A histidine sits next to last in the chain of this bacterial arsenate reductase, on a tail that a designed nanobody is modelled to meet along with two nearby helices. All the structures and binding outcomes here come from computation rather than measurement.

The target: MSVTIYHNPRCSKSRAALQLLKENGIECEVVEYLKSPPSAERLDAIIRLLGMEPRALMRKNEAPYKTENLADQSLSREQLIAAMIKNPVLIERPIVFTETGATLGRPPENVLQTPGLHD

The starting nanobody: EVQLLESGGGLVQPGGSLRLSCAASGFTINEYLVSWVRQAPGKGPEWVSGIAPGGFNTYYAASVKGRFTISRDNSKNTLYLQMNSLRAEDTAVYYCARLRRRLSEKRKGPRGQGTLVTVSS

Predicted complex (target, then binder):
């Protein structure tokens, strides 16, 4: 089982979550999603593992949320995901996931709830 | 041989308190992040609380923060969970578990049988 973190080094909560995992001996793949955004299929799968609706994962204070009118309830799931791929700054972070589960690290210790981390 | 033995569960009224214990053998409890995980009937496991190796850093799920306190006695190699202000939704079998150090291979860590906590009026 592998562990991945969607990481932004400029975000304090993202750094704290990564440090928490490292200090406790968990090796994880670090993905800087702002440089290497996931595919739409990958992001869709992660959102389903989080148990969230796509809009709930969006950082609504970012300019693309307003300029692309992402509050519009007529937008489809696919359109919302595409907007996040087009504008990766919209994606809330950090996200820690395995093949079986995901958590949003806000607060950072939530990542300890990620399925597969405990025996 | 590595073993975990949970105890201290029982029937308690809402608002009451219990203290759970997890006696570890075959490994040094202070060398791992160790946690309490609970499983209510018909539900999946829910991580409750953890305590970091070597220190006093403690972590809690939002559902129990302020009511539960995790602690460790290294001389007895034992983990504790003090549960106060218990609610019906705290009813579950409680297990201790340790954080996996190596995730690159499929393996089972030590597991106990758990201890049942029933919160009912």
């Amino acid at each position: 089982m592998s562990v991945t973190i969607y990481h932004n080094p400029r975000c304090s909560k993202s750094r704290a979550a990564l440090q928490l995992l490292k200090e406790n001996g968990i090796e994880c793949e670090v993905v800087e999603y702002l440089k290497s955004p996931p595919s739409a299929e990958r992001l869709d799968a992660i959102i389903r593992l989080l148990g969230m609706e796509p809009r709930a994962l969006m950082r609504k204070n970012e300019a693309p949320y307003k300029t692309e009118n992402l509050a519009d309830q007529s937008l489809s799931r696919e359109q919302l995901i595409a907007a996040m791929i087009k504008n990766p700054v919209l994606i809330e972070r950090p996200i820690v996931f395995t093949e079986t589960g995901a958590t949003l690290g806000r607060p950072p210790e939530n990542v300890l709830q990620t399925p597969g981390l405990h025996d | 041989e590595v073993q975990l033995l949970e105890s201290g569960g029982g029937l308690v009224q809402p608002g009451g308190s219990l203290r759970l214990s997890c006696a570890a053998s075959g490994f040094t409890i202070n060398e791992y992040l160790v946690s309490w995980v609970r499983q209510a009937p018909g539900k999946g496991p829910e991580w409750v609380s953890g305590i970091a190796p070597g220190g006093f850093n403690t972590y809690y799920a939002a559902s129990v923060k302020g009511r539960f306190t995790i602690s460790r006695d290294n001389s007895k190699n034992t983990l504790y969970l003090q549960m106060n202000s218990l609610r019906a939704e705290d009813t579950a079998v409680y297990y201790c578990a340790r954080l996996r150090r190596r995730l690159s291979e499929k393996r089972k860590g030590p597991r106990g049988q758990g201890t049942l906590v029933t919160v009912s009026s």

Residues are numbered sequentially along each chain, with no antibody scheme, which makes that histidine the target's His118. Each step makes one mutation in the working design, the best nanobody so far.

Is Arg100 to Asn, in CDR3, an improvement or a regression? A large predicted regression. The arginine lies against the target's Leu117, His118 and Asp119 and hydrogen bonds to the backbones of Gly116 and Leu117. With asparagine, the nanobody cannot be placed reliably. The shorter side chain probably covers too little of the tail, and Arg100 stays.

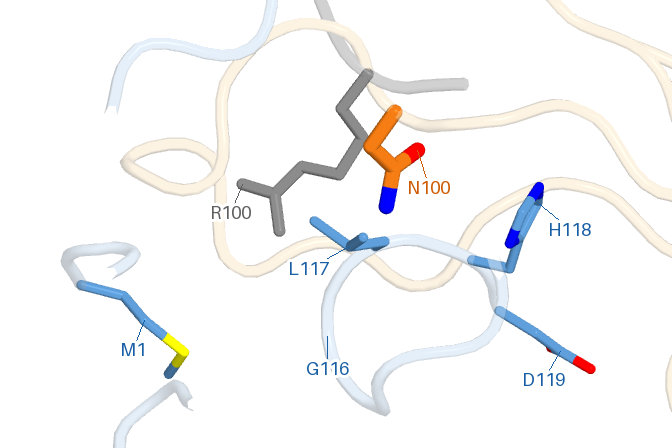
Arg100 to Asn, with the old side chain in gray, the new one in orange, and the target's Met1 and Gly116 through Asp119 in blue. Only one of the repeated predictions is pictured each time, with dashes for its possible hydrogen bonds; only those that persist from model to model count as bonds in the text.

How is predicted binding affected by Phe56 to Asp, in CDR2? Positively. Neither residue keeps a steady contact with the target. Elsewhere, the nanobody's Pro110 settles against the target's Asp119, but nothing at position 56 explains the gain. Asp56 joins the working design.

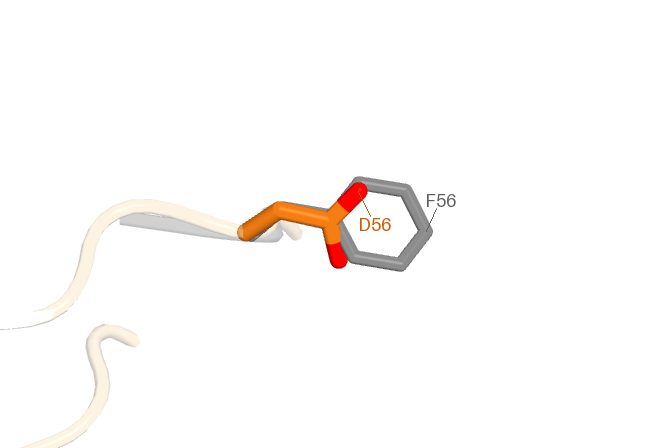
Phe56 to Asp, with no target residue close enough to draw.

The verdict on Asn57 to Lys, next door? Beneficial, by prediction. The asparagine has no lasting partner, while lysine forms a salt bridge with the target's Glu23. Its length and positive charge likely suit this acidic spot on the helix, and Lys57 is kept.

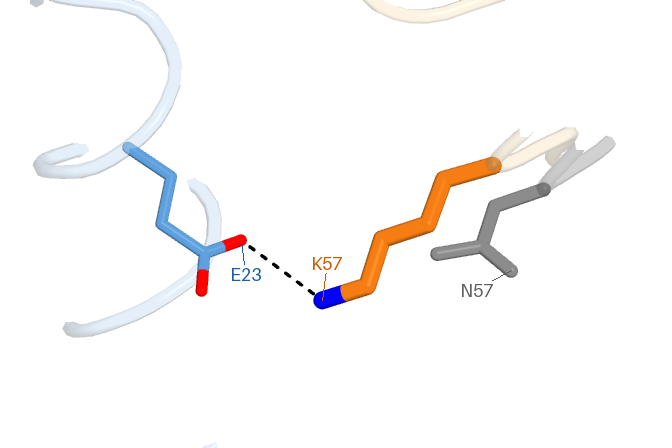
Asn57 to Lys, beside the target's Glu23.

Does Leu103 to Phe, in CDR3, improve on the working design or set it back? Neither; it is predicted to perform on par. Both residues touch the target's Met1 and Val3 and share a backbone hydrogen bond with Met1. The ring also reaches the target's Ile26 and Leu117, to no evident benefit, so Leu103 remains.

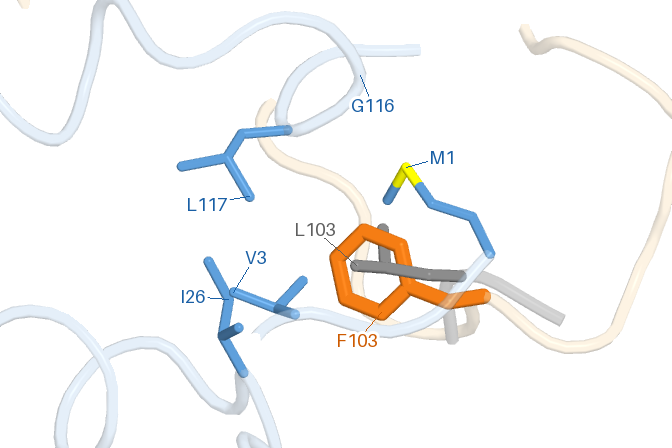
Leu103 to Phe, among the target's Met1, Val3, Ile26 and Leu117.

What does Ser35 to Gln, in CDR1, do to predicted binding? It hurts badly. The serine rests against the target's His118 and hydrogen bonds to it, whereas the glutamine variant yields no trustworthy complex. Glutamine can form hydrogen bonds too, so the likely trouble is its size. Ser35 stays.

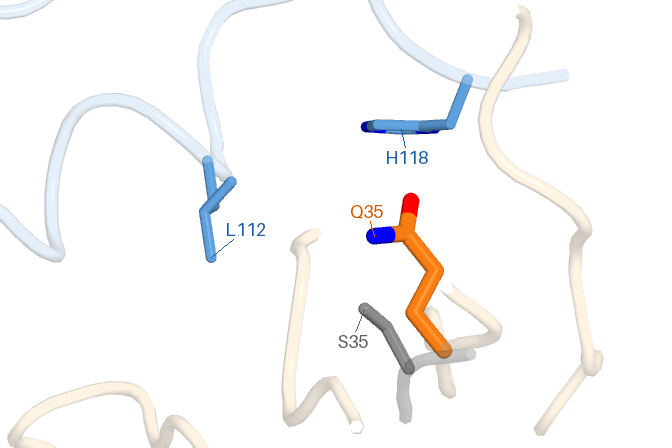
Ser35 to Gln, near the target's Leu112 and His118.

And the verdict on Ala52 to Tyr, in CDR2? Highly detrimental in the model. Alanine makes no steady target contact, yet tyrosine leaves the nanobody's placement uncertain. No direct contact explains this, though a bulky ring may crowd the loop or the facing helix. Ala52 is retained.

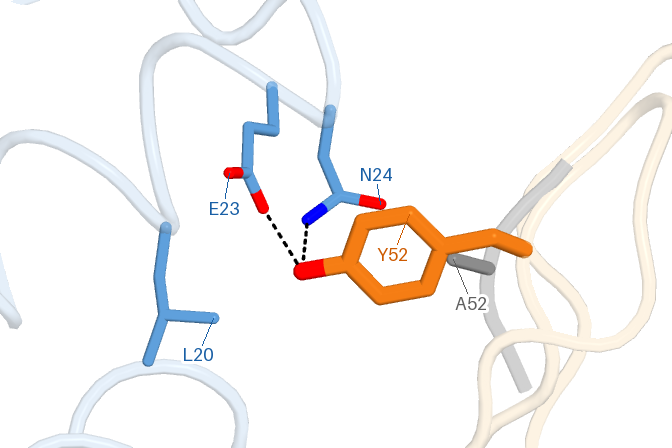
Ala52 to Tyr, with the target's Leu20, Glu23 and Asn24.

Is Leu33 to Val, in CDR1, a gain or a loss for binding? A large predicted loss. Leucine touches the target's Asn24 on one helix and Leu112 on the other, and with valine no dependable arrangement emerges. Valine is also hydrophobic but may be too short to span that gap, so the leucine stays.

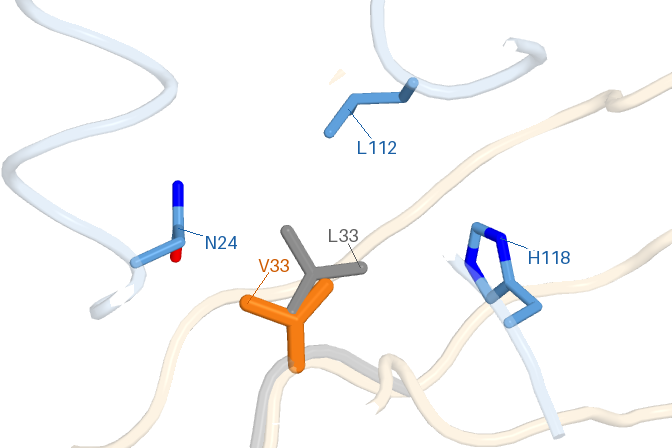
Leu33 to Val, with the target's Asn24, Leu112 and His118.

How does modelled binding respond to Arg100 to Ser? Very negatively. Serine preserves the backbone hydrogen bond to the target's Leu117, but gives up arginine's packing along the tail and its current salt bridge to Asp119. The nanobody's Leu103 also loses its packing against the target's Met1. The backbone bond alone appears insufficient, and Arg100 is kept.

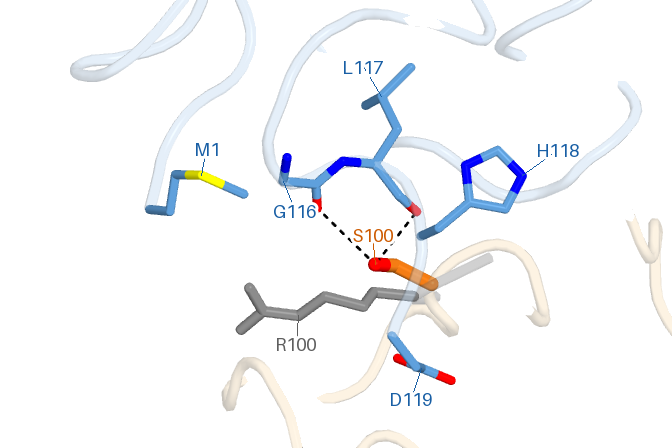
Arg100 to Ser, alongside the target's Met1 and Gly116 through Asp119.

What is the call on Leu103 to Asp? Neutral, as computed. Aspartate drops leucine's contacts with the target's Met1 and Val3, and the nanobody's Arg100 stops resting on His118 and Asp119. Meanwhile, the nanobody's Leu99 reaches the target's Leu112, and its Arg102 meets the target's Glu27 and forms a backbone hydrogen bond with Gly25. These shifts may offset one another. The working design is unchanged.

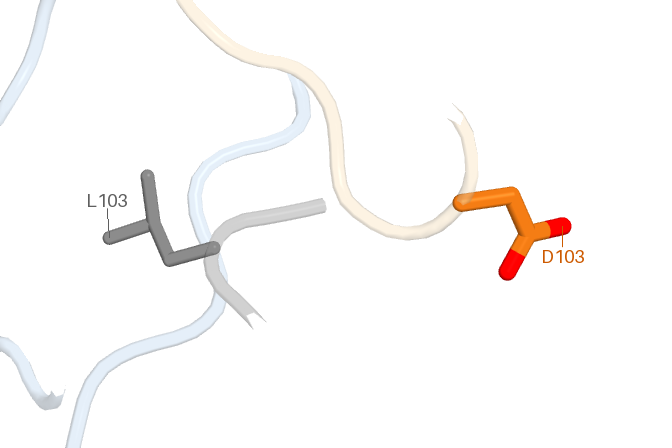
Leu103 to Asp, with the old nanobody overlaid on the new pose and no target residue near enough to draw.

Is Leu99 to Gly, in CDR3, an improvement or a regression? Neither; predicted binding is about level. Leucine nestles among the target's Asn24, Ile26, Leu117 and His118, while glycine only grazes the latter two. The nanobody's Leu33 and Arg98 also lose packing against the target's Leu112 and Asp119, respectively. Perhaps in compensation, its Pro53 and Tyr59 close on the target's Asn24, with Tyr59 adding a hydrogen bond. Leu99 stays.

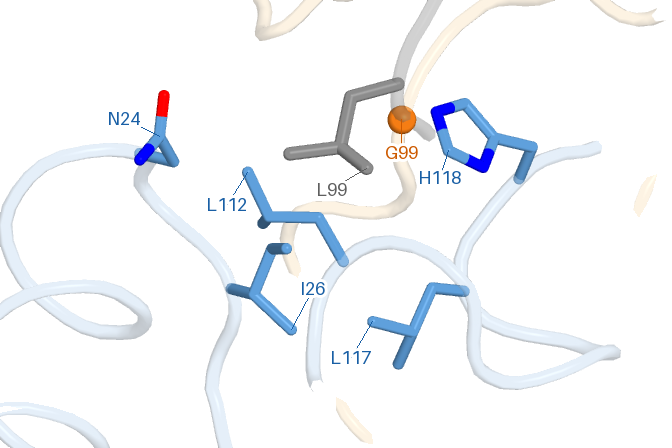
Leu99 to Gly, among the target's Asn24, Ile26, Leu112, Leu117 and His118.

How is predicted binding affected by Pro53 to Arg, in CDR2? Positively. Proline merely brushes the target's Asn24. Arginine lies against that residue, hydrogen bonds to it through its own backbone, and also bonds to the backbone of the target's Glu23. Proline has no hydrogen bond donor, which may make it a poorer match for this polar helix end. Arg53 is carried forward.

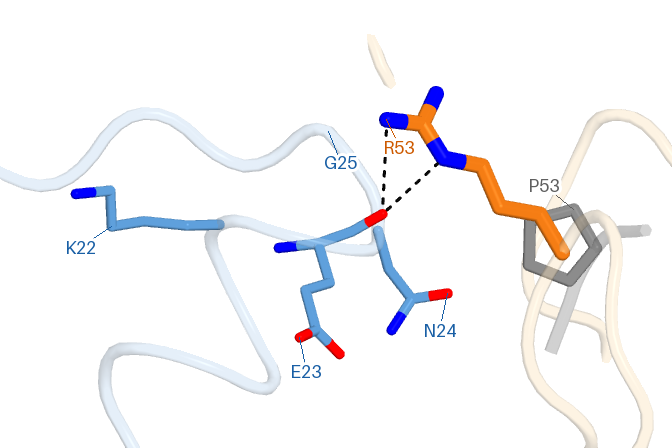
Pro53 to Arg, beside the target's Lys22 through Gly25.

The verdict on Leu33 to Gln? Strongly detrimental, by prediction. In place of leucine's fit against the target's Asn24 and Leu112, there is no convincing complex. Glutamine has the reach that valine lacks, but its polar tip is probably a poor neighbor for Leu112. Leu33 remains.

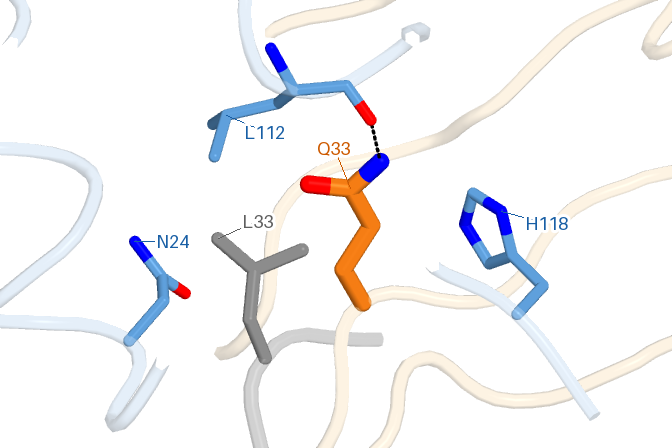
Leu33 to Gln, near the target's Asn24, Leu112 and His118.

Does Leu33 to Asn move the working design forward or back? Far back, in predicted binding. Leucine's contacts with the target's Asn24 and Leu112 again give way to an uncertain placement. Asparagine is roughly leucine's shape, which suggests that hydrophobic character matters here as well as reach. The mutation is dropped.

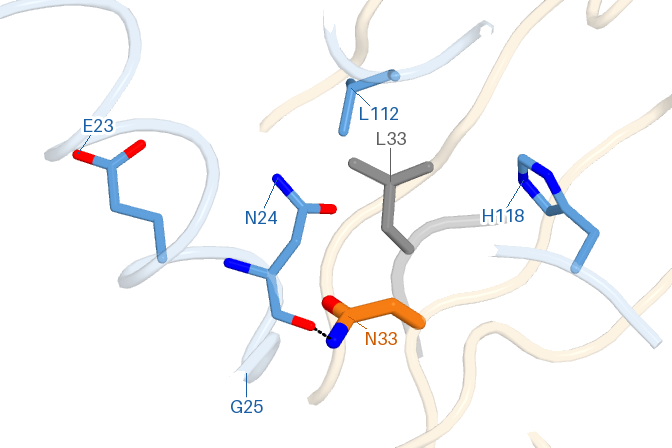
Leu33 to Asn, with the target's Glu23 through Gly25, Leu112 and His118.

What happens to computed binding with Arg53 to Tyr? It weakens. Tyrosine still leans on the target's Asn24, but the hydrogen bonds to Asn24 and the Glu23 backbone are gone. Those bonds therefore look like the source of arginine's advantage, and Arg53 stays.

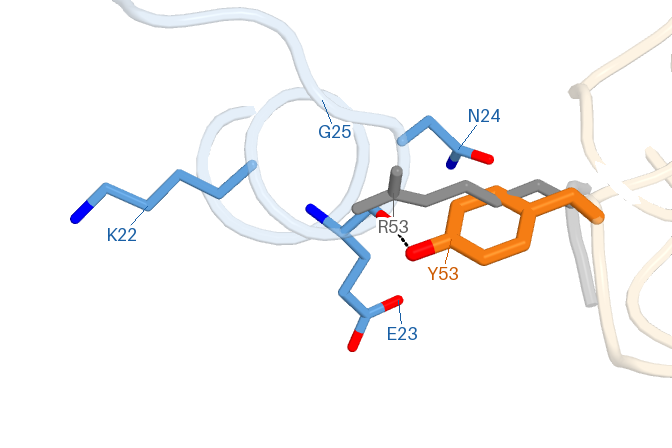
Arg53 to Tyr, beside the target's Lys22 through Gly25.

What is the verdict on Leu103 to Tyr? Neutral in the model. Tyrosine keeps touching the target's Met1 and Val3 and adds Ser2 and Glu27, but loses Ile26 and the backbone bond to Met1. The nanobody's Leu99 also slips off the target's Asn24. The exchange seems to even out, so Leu103 is retained.

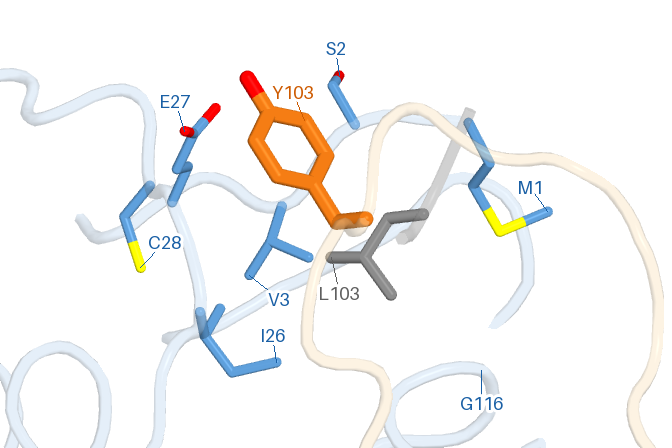
Leu103 to Tyr, among the target's Met1, Ser2, Val3, Ile26 and Glu27.

Is Val34 to Thr, in CDR1, an improvement or a regression? Neither; the two are expected to bind about equally. They are similar in shape and neither holds a contact with the target, which may be why the added hydroxyl matters little. Val34 stays.

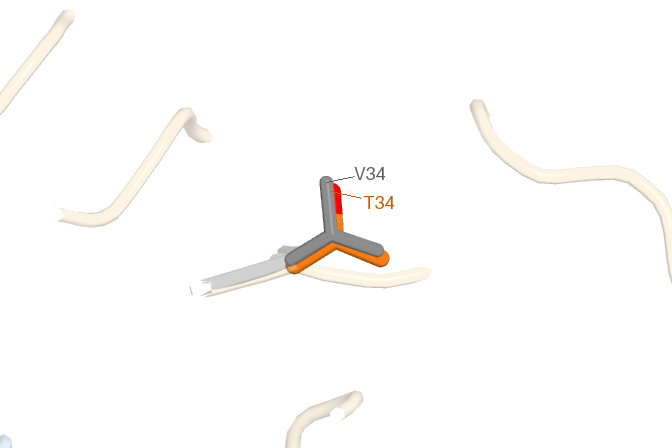
Val34 to Thr, with no target residue within drawing range.

The best design overall combines Phe56 to Asp, Asn57 to Lys and Pro53 to Arg. Its interface is modelled with confidence, and it is predicted to bind far better than the starting nanobody.

Its sequence: EVQLLESGGGLVQPGGSLRLSCAASGFTINEYLVSWVRQAPGKGPEWVSGIARGGDKTYYAASVKGRFTISRDNSKNTLYLQMNSLRAEDTAVYYCARLRRRLSEKRKGPRGQGTLVTVSS

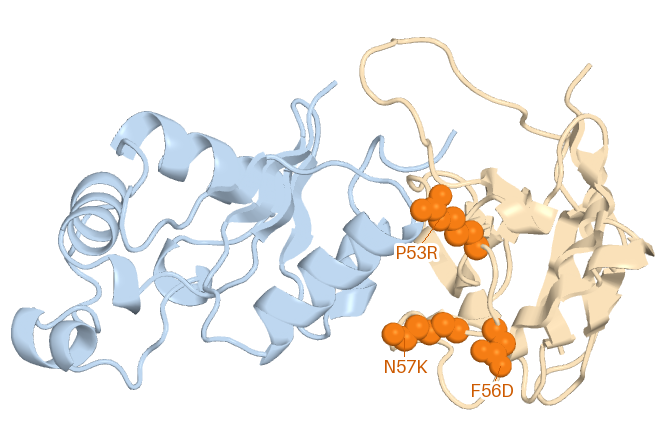
The final complex, with the target in pale blue, the nanobody in pale orange, and the side chains that differ from the start as orange spheres.

So what does this target want? Along its tail, the predictions favor a small hydrogen bonding residue at nanobody position 35, facing the target's His118, and a long, positive arginine at position 100. The nanobody's Arg98 adds a salt bridge to the target's Asp119. Between the helices, position 33 does best with leucine, which is both hydrophobic and long enough. The nanobody's Trp47, Tyr59 and Lys65 engage the helix bearing the target's Glu109 and Leu112, though they, like Arg98, go untested.

In CDR2, the predictions favor arginine at 53, hydrogen bonding to the target's Glu23 and Asn24. They also favor aspartate at 56, for reasons the contacts leave unclear, and lysine at 57, although its salt bridge is absent from the final model. Position 103 accepts aromatic or acidic residues, and 99 tolerates glycine, so a larger contact area need not mean better predicted binding. The things to avoid are bulk at nanobody positions 35 and 52, short polar residues at 100, and a shorter or polar side chain at 33.